# Mutating a minibinder against a TonB C-terminal domain

The target was a TonB C-terminal domain-containing protein from Acidihalobacter ferrooxydans, and the binder was a 63-residue miniprotein.

Target sequence: MPGVIQQERAHRVAMYMREVDGILGHSLRIQRVQDEAAKMKEAGHPVPLSTGWCDAVAVVRYDGKVVGVRDTQCASQELESEMRRAIMNASPLPPPPLIDHKEAYVYVRLYAPVATPGVDGN

Starting binder: MNNEEKLSELFKVLREYFPLNLGKDAPMIFYSEEKKRFFFYVFSKDEKKKKEIEEKFEKIIEA

Modelled complex:
């Protein structure tokens, strides 16, 4: 019985992390499309967005509110700014599982390649 | 160490063991304001690696 409980807990956390990763990835894709459109409107012509790898940590409160971003390390400063915005705009996320403490914060790592909207295989 | 330093060290370990991997196999790290400490779950099929990561995490948390 203890082994079954631990497997169930591991599964719940894995499912949560997968769901959050998907939500944050989707938020980033939407953010990048919006940013590209805004840049084009202001410039009067298409302006490419930065691309490359991004590593960031979302700070998620027990109720799902995104309260901050830590350790953003992307290929460019422009991409870091976009990543932080995408993470904050994804709030609220689903409440984290397995936390018995109402005043807890979960640290969710997002590490992914960021490409032009519509061609990203992630 | 203070909590920001502990968080930084925890993520250095996480990045050491999961340099390219995001999602379902990455450790879950959280902080409890009530208990004033970090906690974690490590999910790895490699039991040796899992134990190694957990020991490093505990050392940082208790520092």
């Amino acid at each position: 019985m203890p082994g079954v409980i631990q497997q169930e807990r591991a599964h719940r956390v894995a499912m949560y992390m997968r769901e959050v990763d998907g939500i944050l990835g989707h938020s980033l894709r939407i953010q990048r499309v919006q940013d590209e459109a805004a840049k084009m409107k202001e410039a009067g012509h298409p302006v490419p967005l930065s691309t490359g790898w991004c590593d960031a940590v979302a700070v998620v409160r027990y109720d799902g509110k995104v309260v901050g971003v830590r350790d953003t390390q992307c290929a460019s400063q422009e991409l870091e700014s976009e990543m932080r915005r995408a993470i904050m705009n994804a709030s609220p996320l689903p409440p984290p599982p397995l936390i018995d403490h109402k005043e807890a914060y979960v640290y969710v790592r997002l590490y992914a390649p960021v490409a032009t909207p519509g061609v990203d295989g992630n | 160490m203070n909590n920001e330093e502990k968080l930084s060290e925890l993520f250095k370990v996480l990045r050491e063991y999961f340099p390219l991997n995001l999602g379902k196999d990455a450790p879950m790290i959280f902080y409890s304001e009530e208990k004033k400490r970090f906690f974690f779950y490590v999910f790895s099929k490699d039991e040796k690696k899992k134990k190694e990561i957990e020991e490093k995490f505990e050392k940082i948390i208790e520092a």

The site centred on the target strand running from Ala104 to Tyr111. The binder's first strand paired with it through backbone hydrogen bonds, while its first helix lay over target Val57, Arg70 and Tyr107. Elsewhere, binder side chains met a nonpolar patch around target Val13, Leu98, Ile99 and Val106.

Nothing was measured in a lab: every structure and outcome here was a computational prediction.

## Round 1: R15Y+F30W

Against the starting design, R15Y+F30W was predicted to give a poorer binder. Binder Arg15, in the first helix, had formed salt bridges with target Asp55 and Asp71, which tyrosine traded for contact with target Arg109. On the binder's first strand, Trp30 kept the contact Phe30 had with target Val106 and also reached Ile99. The lost charge pairing probably outweighed the added packing, and the starting design stayed the running best.

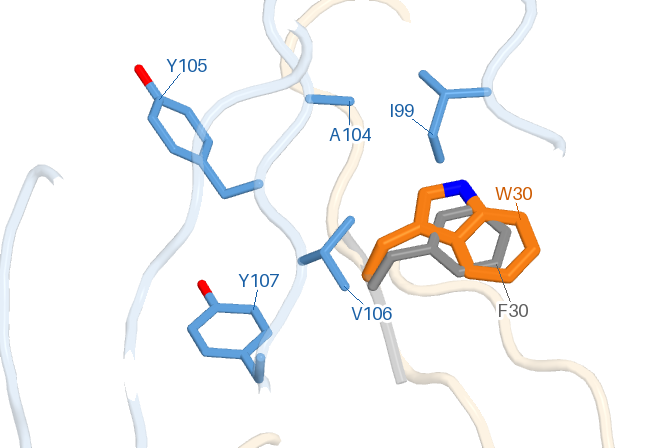
F30W near target Ile99, Val106 and Tyr107, with the old side chain gray, the new one orange and target residues blue. Each close-up shows one of several predicted models, with close polar atoms joined by dashes; the discussion ignores those that don't recur across predictions.

## Round 2: I29F+Y41R

Grafting I29F+Y41R onto the running best greatly loosened its predicted grip. Binder Phe29 kept the strand pairing with target Tyr107 and added packing against it. On the binder's second strand, Arg41 still touched target Leu98 and gained a hydrogen bond to its backbone. However, binder Glu33 lost its backbone pairing with target Glu103. The end of the paired strands may have been disturbed, though the contacts hardly explained so large a drop. Neither mutation was kept.

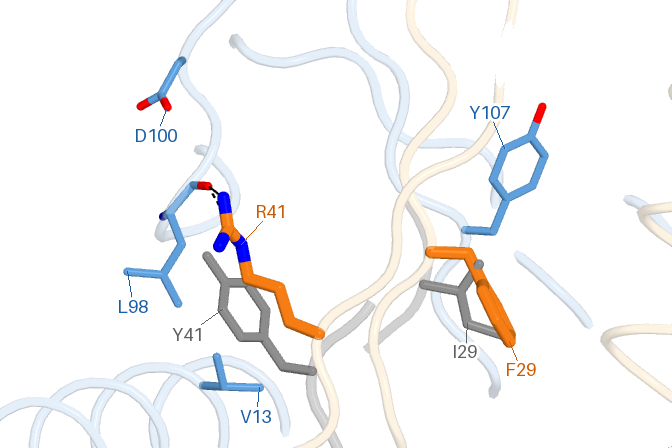
I29F and Y41R with target Val13, Leu98, Asp100 and Tyr107.

## Round 3: F18W+L22V

F18W+L22V likely made a tighter binder than the running best, according to the prediction. Both positions lay in the loop after the binder's first helix. Trp18 retained the backbone hydrogen bond to target Arg109. Binder Leu22 had rested against target Leu110 and Tyr111, whereas the shorter valine met Arg109, as did binder Arg15. A closer fit around the long arginine side chain may have helped, though neither mutation could be credited alone. This variant became the running best.

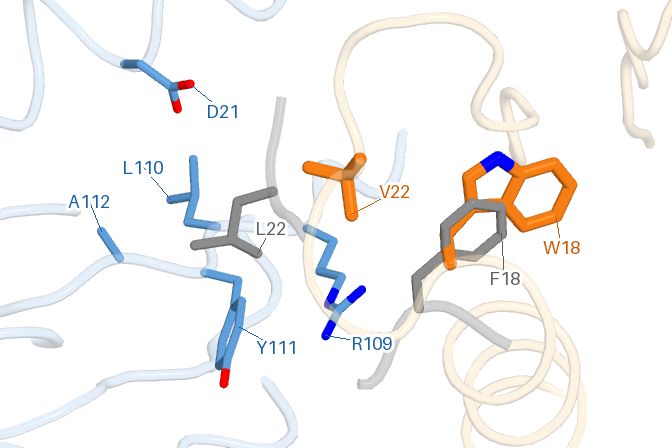
F18W and L22V with target Arg109, Leu110 and Tyr111.

## Round 4: F30M+F43E

With F30M+F43E, the binder was expected to bind far less strongly. Binder Met30 touched target Ile99 and Val106, just as Phe30 did in the running best. Binder Phe43, in a loop, had covered Arg9, Ala10 and Val13 on the target helix, but glutamate reached only Ala10. A carboxylate is costly to bury and was probably a poor replacement for a ring on this largely nonpolar surface. The pair was dropped.

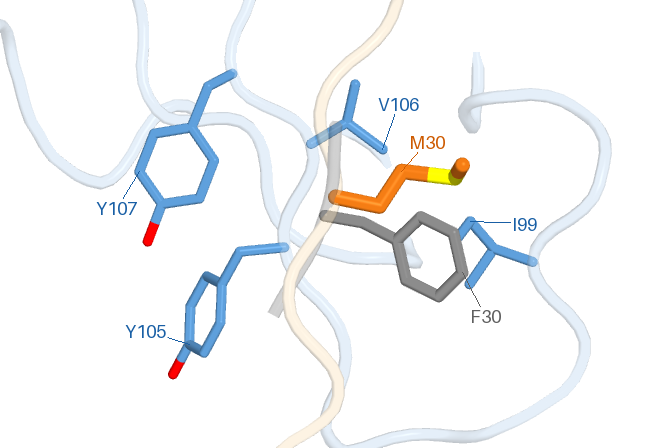
F30M with target Ile99, Tyr105, Val106 and Tyr107.

## Round 5: G23P+I29P

The G23P+I29P complex was modelled as far less tight than the running best. The binder could not be placed reliably, so there were no new contacts to interpret. Its loop residue Gly23 had only grazed target Ala14, but Ile29 had paired backbone to backbone with target Tyr107. Proline has no amide hydrogen and fits poorly within a strand, making broken pairing a plausible cause. Both prolines were discarded.

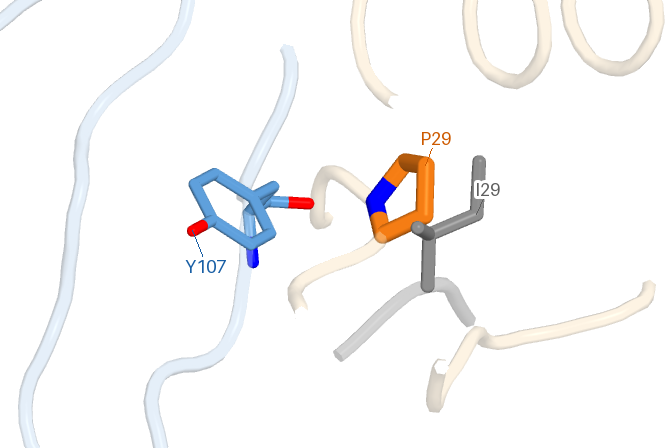
I29P beside target Tyr107, with the variant laid onto the earlier design's pose.

## Round 6: L7I+E34A

Against the running best, L7I+E34A was predicted to leave binding about unchanged. In the binder's first helix, Leu7 had touched target Arg70 and Tyr107, and isoleucine kept only Tyr107. Binder Glu34, in a loop, had hardly reached target Glu103, and alanine made no lasting contact. A similar hydrophobe and a trimmed peripheral residue seemed tolerable, even with some packing lost elsewhere. Neither was carried forward.

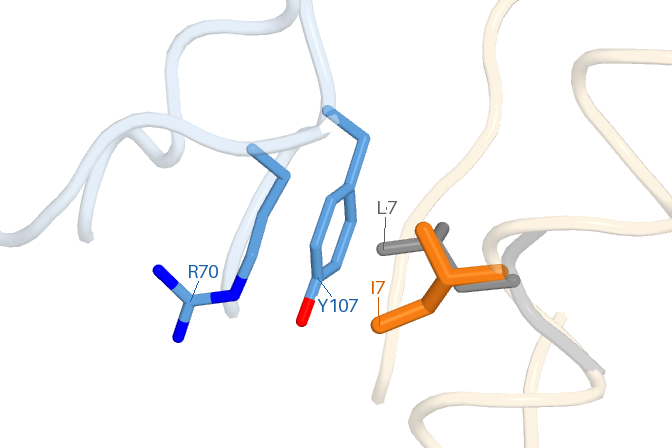
L7I with target Arg70 and Tyr107.

## Round 7: L14A+E34Q

L14A+E34Q left the binder neither clearly tighter nor looser in the prediction. Binder Leu14, in the first helix, only brushed target Arg109 in the running best, and alanine did the same. Binder Gln34 lost the marginal contact with target Glu103. Apparently neither original side chain had contributed much, and the running best stood.

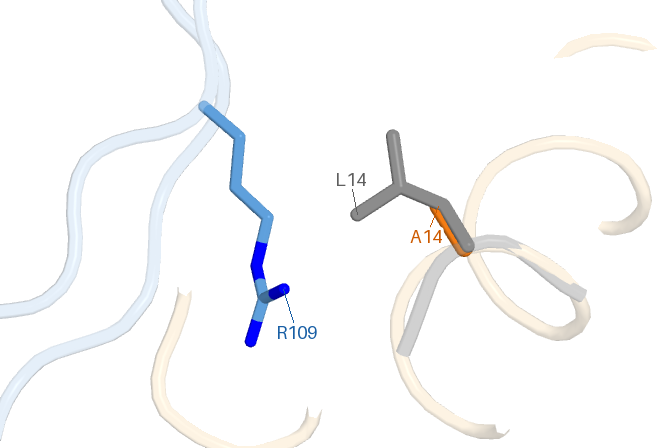
L14A beside target Arg109.

## Round 8: F11Y+F30Y

Once mutated by F11Y+F30Y, the binder was predicted to bind much less strongly. Binder Phe11, in the first helix, had sat against target Val57, Tyr107 and Arg109, and tyrosine exchanged Arg109 for Asp71. Binder Tyr30 left target Ile99 and Val106 for Leu98, His101 and Ala104, and the whole binder shifted. Each mutation added only a hydroxyl, but that group needs room and a hydrogen-bond partner, which either site may have lacked. The pair was rejected.

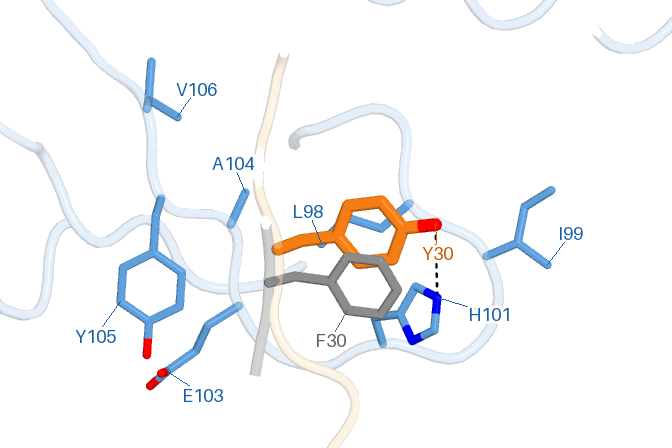
F30Y among target Leu98, Ile99, His101, Ala104 and Val106.

## Round 9: P19L+F30M

The P19L+F30M variant formed a much weaker predicted complex than the running best. The backbone of binder Pro19 had hydrogen-bonded to target Arg109, whereas leucine held no consistent contact. Binder Met30 moved from target Ile99 and Val106 to His101 and Ala104. In the shifted pose, binder Leu7 and Phe11 both left target Tyr107 for Tyr105. A more flexible loop, the missing ring or both could have let the binder slide. Neither change was retained.

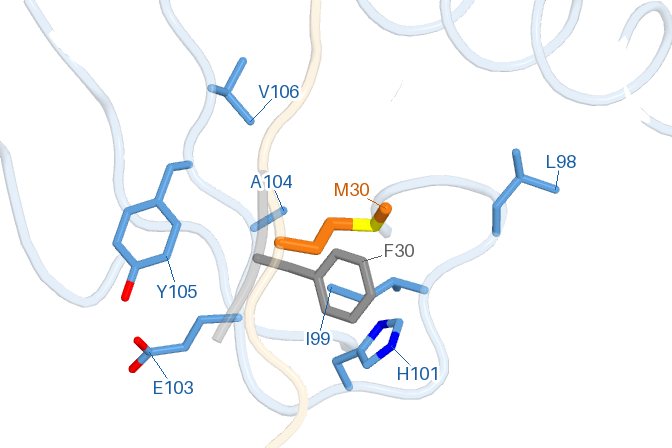
F30M with target Ile99, His101, Ala104 and Val106.

## Round 10: V22K+F43E

Compared with the running best, V22K+F43E was computed to give a far poorer binder. In the binder's loop, Lys22 gave up valine's contact with target Arg109, perhaps through charge repulsion. Binder Glu43 again kept target Ala10 while losing Arg9 and Val13. That repetition strengthened the case for a ring at position 43 without isolating it. The running best was unchanged.

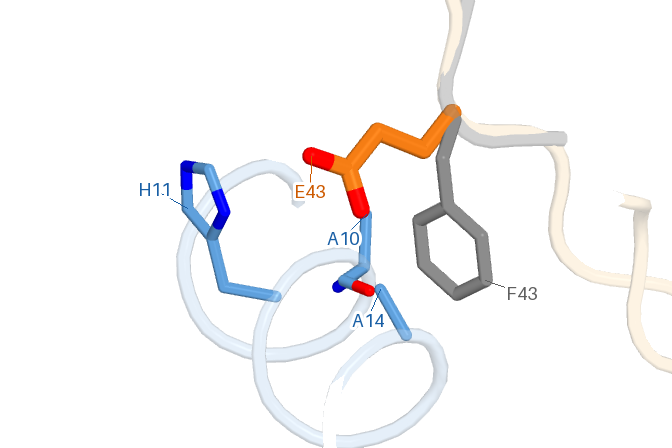
F43E near target Ala10, His11 and Ala14, with the old binder laid onto the new pose.

## Round 11: L7H+K50E

Adding L7H+K50E to the running best sharply loosened its modelled grip. Binder His7 still touched target Arg70 and Tyr107, and Glu50, in the binder's second helix, hydrogen-bonded to target Gln6 as lysine had. The losses lay elsewhere: binder Arg15 and Val22 no longer rested against target Arg109, and binder Met28 left target Leu98. Contacts at the mutated positions did not explain the result, and the pair was set aside.

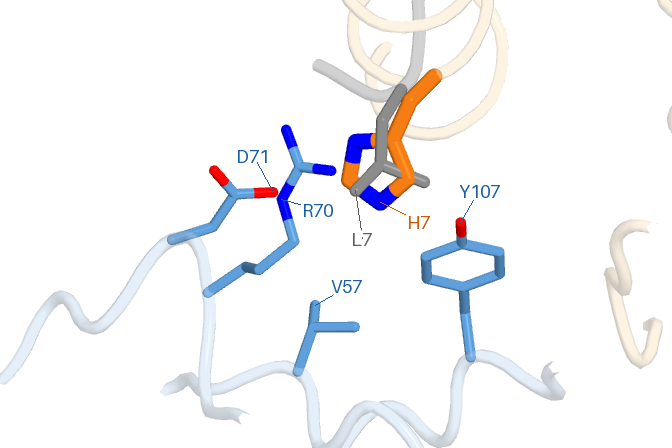
L7H with target Val57, Arg70, Asp71 and Tyr107.

## Round 12: L14Y+E33S

L14Y+E33S likely made the binder tighter than the running best, going by the prediction. Binder Tyr14 lay against target Arg109, which leucine had scarcely reached, and aromatic rings generally suit arginine's flat, charged end. In the loop after the binder's first strand, Ser33 lost contact with target Tyr105 but kept the pairing with Glu103 and added a hydrogen bond to its backbone. It also removed a negative charge beside that glutamate.

Meanwhile, binder Asn21 took over from Val22 against target Arg109 and hydrogen-bonded to its backbone. Either mutation could have supplied the gain, and both entered the new running best.

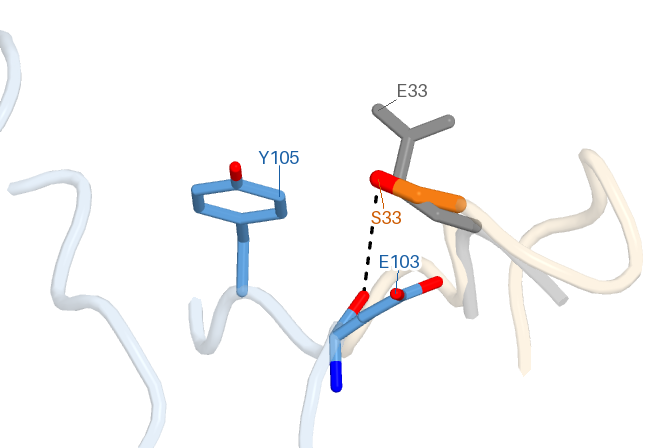
E33S with target Glu103 and Tyr105.

## Round 13: F11Y+F30M

Carrying F11Y+F30M, the binder was expected to bind far less strongly than the new running best. No dependable arrangement of the complex emerged. Binder Phe11 had covered target Val57, Tyr107 and Arg109, and binder Phe30 had covered target Ile99 and Val106. Altering both hydrophobic contacts together may have left too little to anchor the binder. Both phenylalanines stayed.

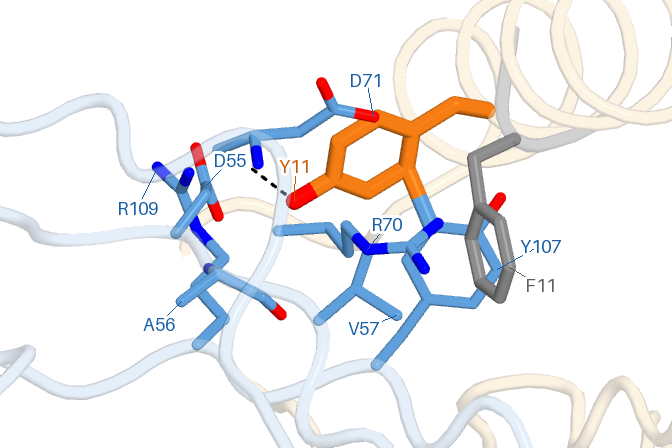
F11Y with target Val57, Asp71, Tyr107 and Arg109.

## Round 14: F11Y+N21L

The complex with F11Y+N21L was predicted to hold much less tightly than the running best. Its geometry was too uncertain to read. Binder Asn21 had touched target Arg109 and Tyr111 and hydrogen-bonded to the Arg109 backbone, which a leucine side chain cannot do. That loss could have added to any cost of the hydroxyl at binder position 11. The variant went no further.

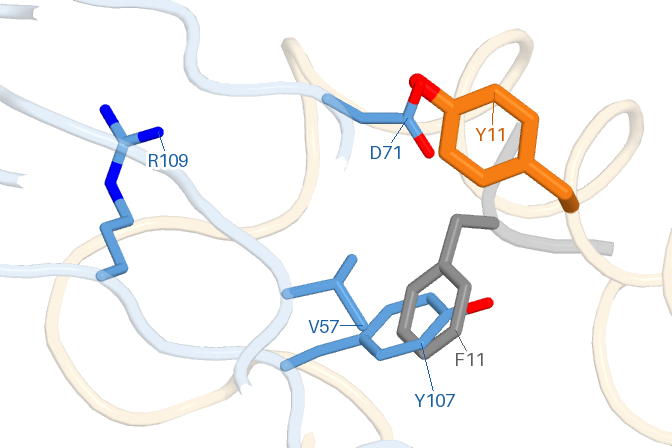
F11Y beside target Val57, Asp71, Tyr107 and Arg109.

## Round 15: F11Y+S32G

Against the running best, F11Y+S32G was predicted to leave a much poorer binder. Again the binder had no trustworthy placement. Its Ser32 had only skimmed target His101 and Glu103, so suspicion fell on the change to Phe11. Still, glycine could have destabilized the binder's first strand without removing any important contact. Neither mutation was adopted.

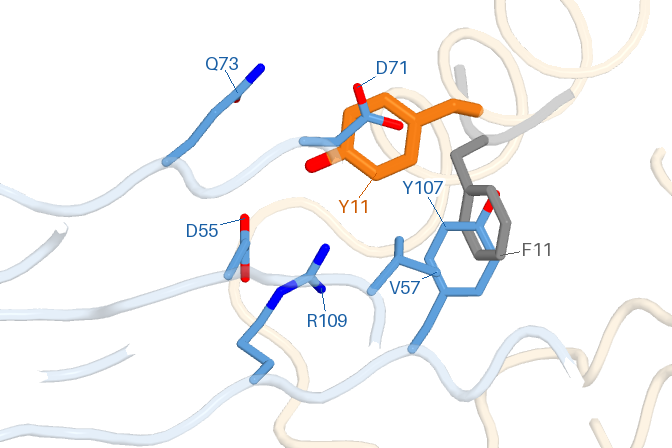
F11Y among target Asp55, Val57, Asp71, Gln73, Tyr107 and Arg109.

## Round 16: W18R+F30M

Grafting W18R+F30M onto the running best greatly weakened its predicted grip. Binder Arg18 gained a salt bridge with target Asp55, but lost the backbone hydrogen bond to target Arg109 and put a like charge beside it. Binder Met30 left target Ile99 and Val106 for Leu98 and Ala104. The pose shifted, and binder Phe11 came away from target Arg109. The salt bridge apparently could not offset these changes, so the pair was dropped.

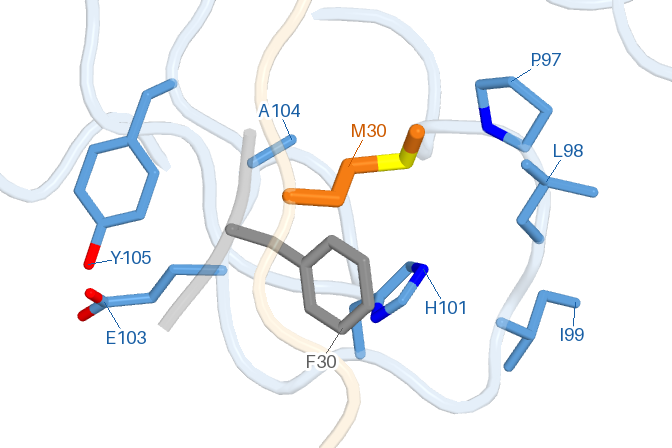
F30M with target Leu98, Ile99, His101 and Ala104.

## What this target wants from a binder

The best design came from round 12 and carried L14Y+F18W+L22V+E33S. It was predicted to bind far better than the start, with a confidently modelled interface.

Final binder: MNNEEKLSELFKVYREYWPLNVGKDAPMIFYSSEKKRFFFYVFSKDEKKKKEIEEKFEKIIEA

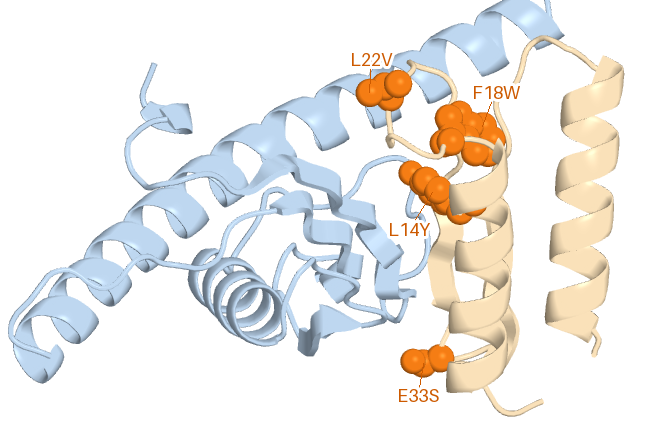
The final complex, with the target pale blue, the binder pale orange and side chains that differ from the start as orange spheres.

The predictions favored intact backbone pairing from binder Ile29, Tyr31 and Ser33 to target Tyr107, Tyr105 and Glu103. Around it they favored phenylalanine at binder position 11 over target Val57 and Tyr107, at 30 against Ile99 and Val106, and at 43 on the target helix. Binder Met28 and an aliphatic residue at 7 added nonpolar contact, while binder Arg15 paired with target Asp55 and Asp71.

Both predicted gains involved new contacts with target Arg109, which ended up surrounded by binder Tyr14, Asn21 and the backbone of Trp18 and Pro19. Those gains also brought in smaller side chains, valine at binder position 22 and serine at 33. Position 34 appeared tolerant.

Because mutations always came in pairs, individual blame remained an inference. The predictions argued most consistently against tyrosine at binder position 11, replacing Phe30, and glutamate at 43. On thinner evidence, they also disfavored proline in the pairing strand, losing the Arg15 salt bridges, and adding positive charge beside target Arg109.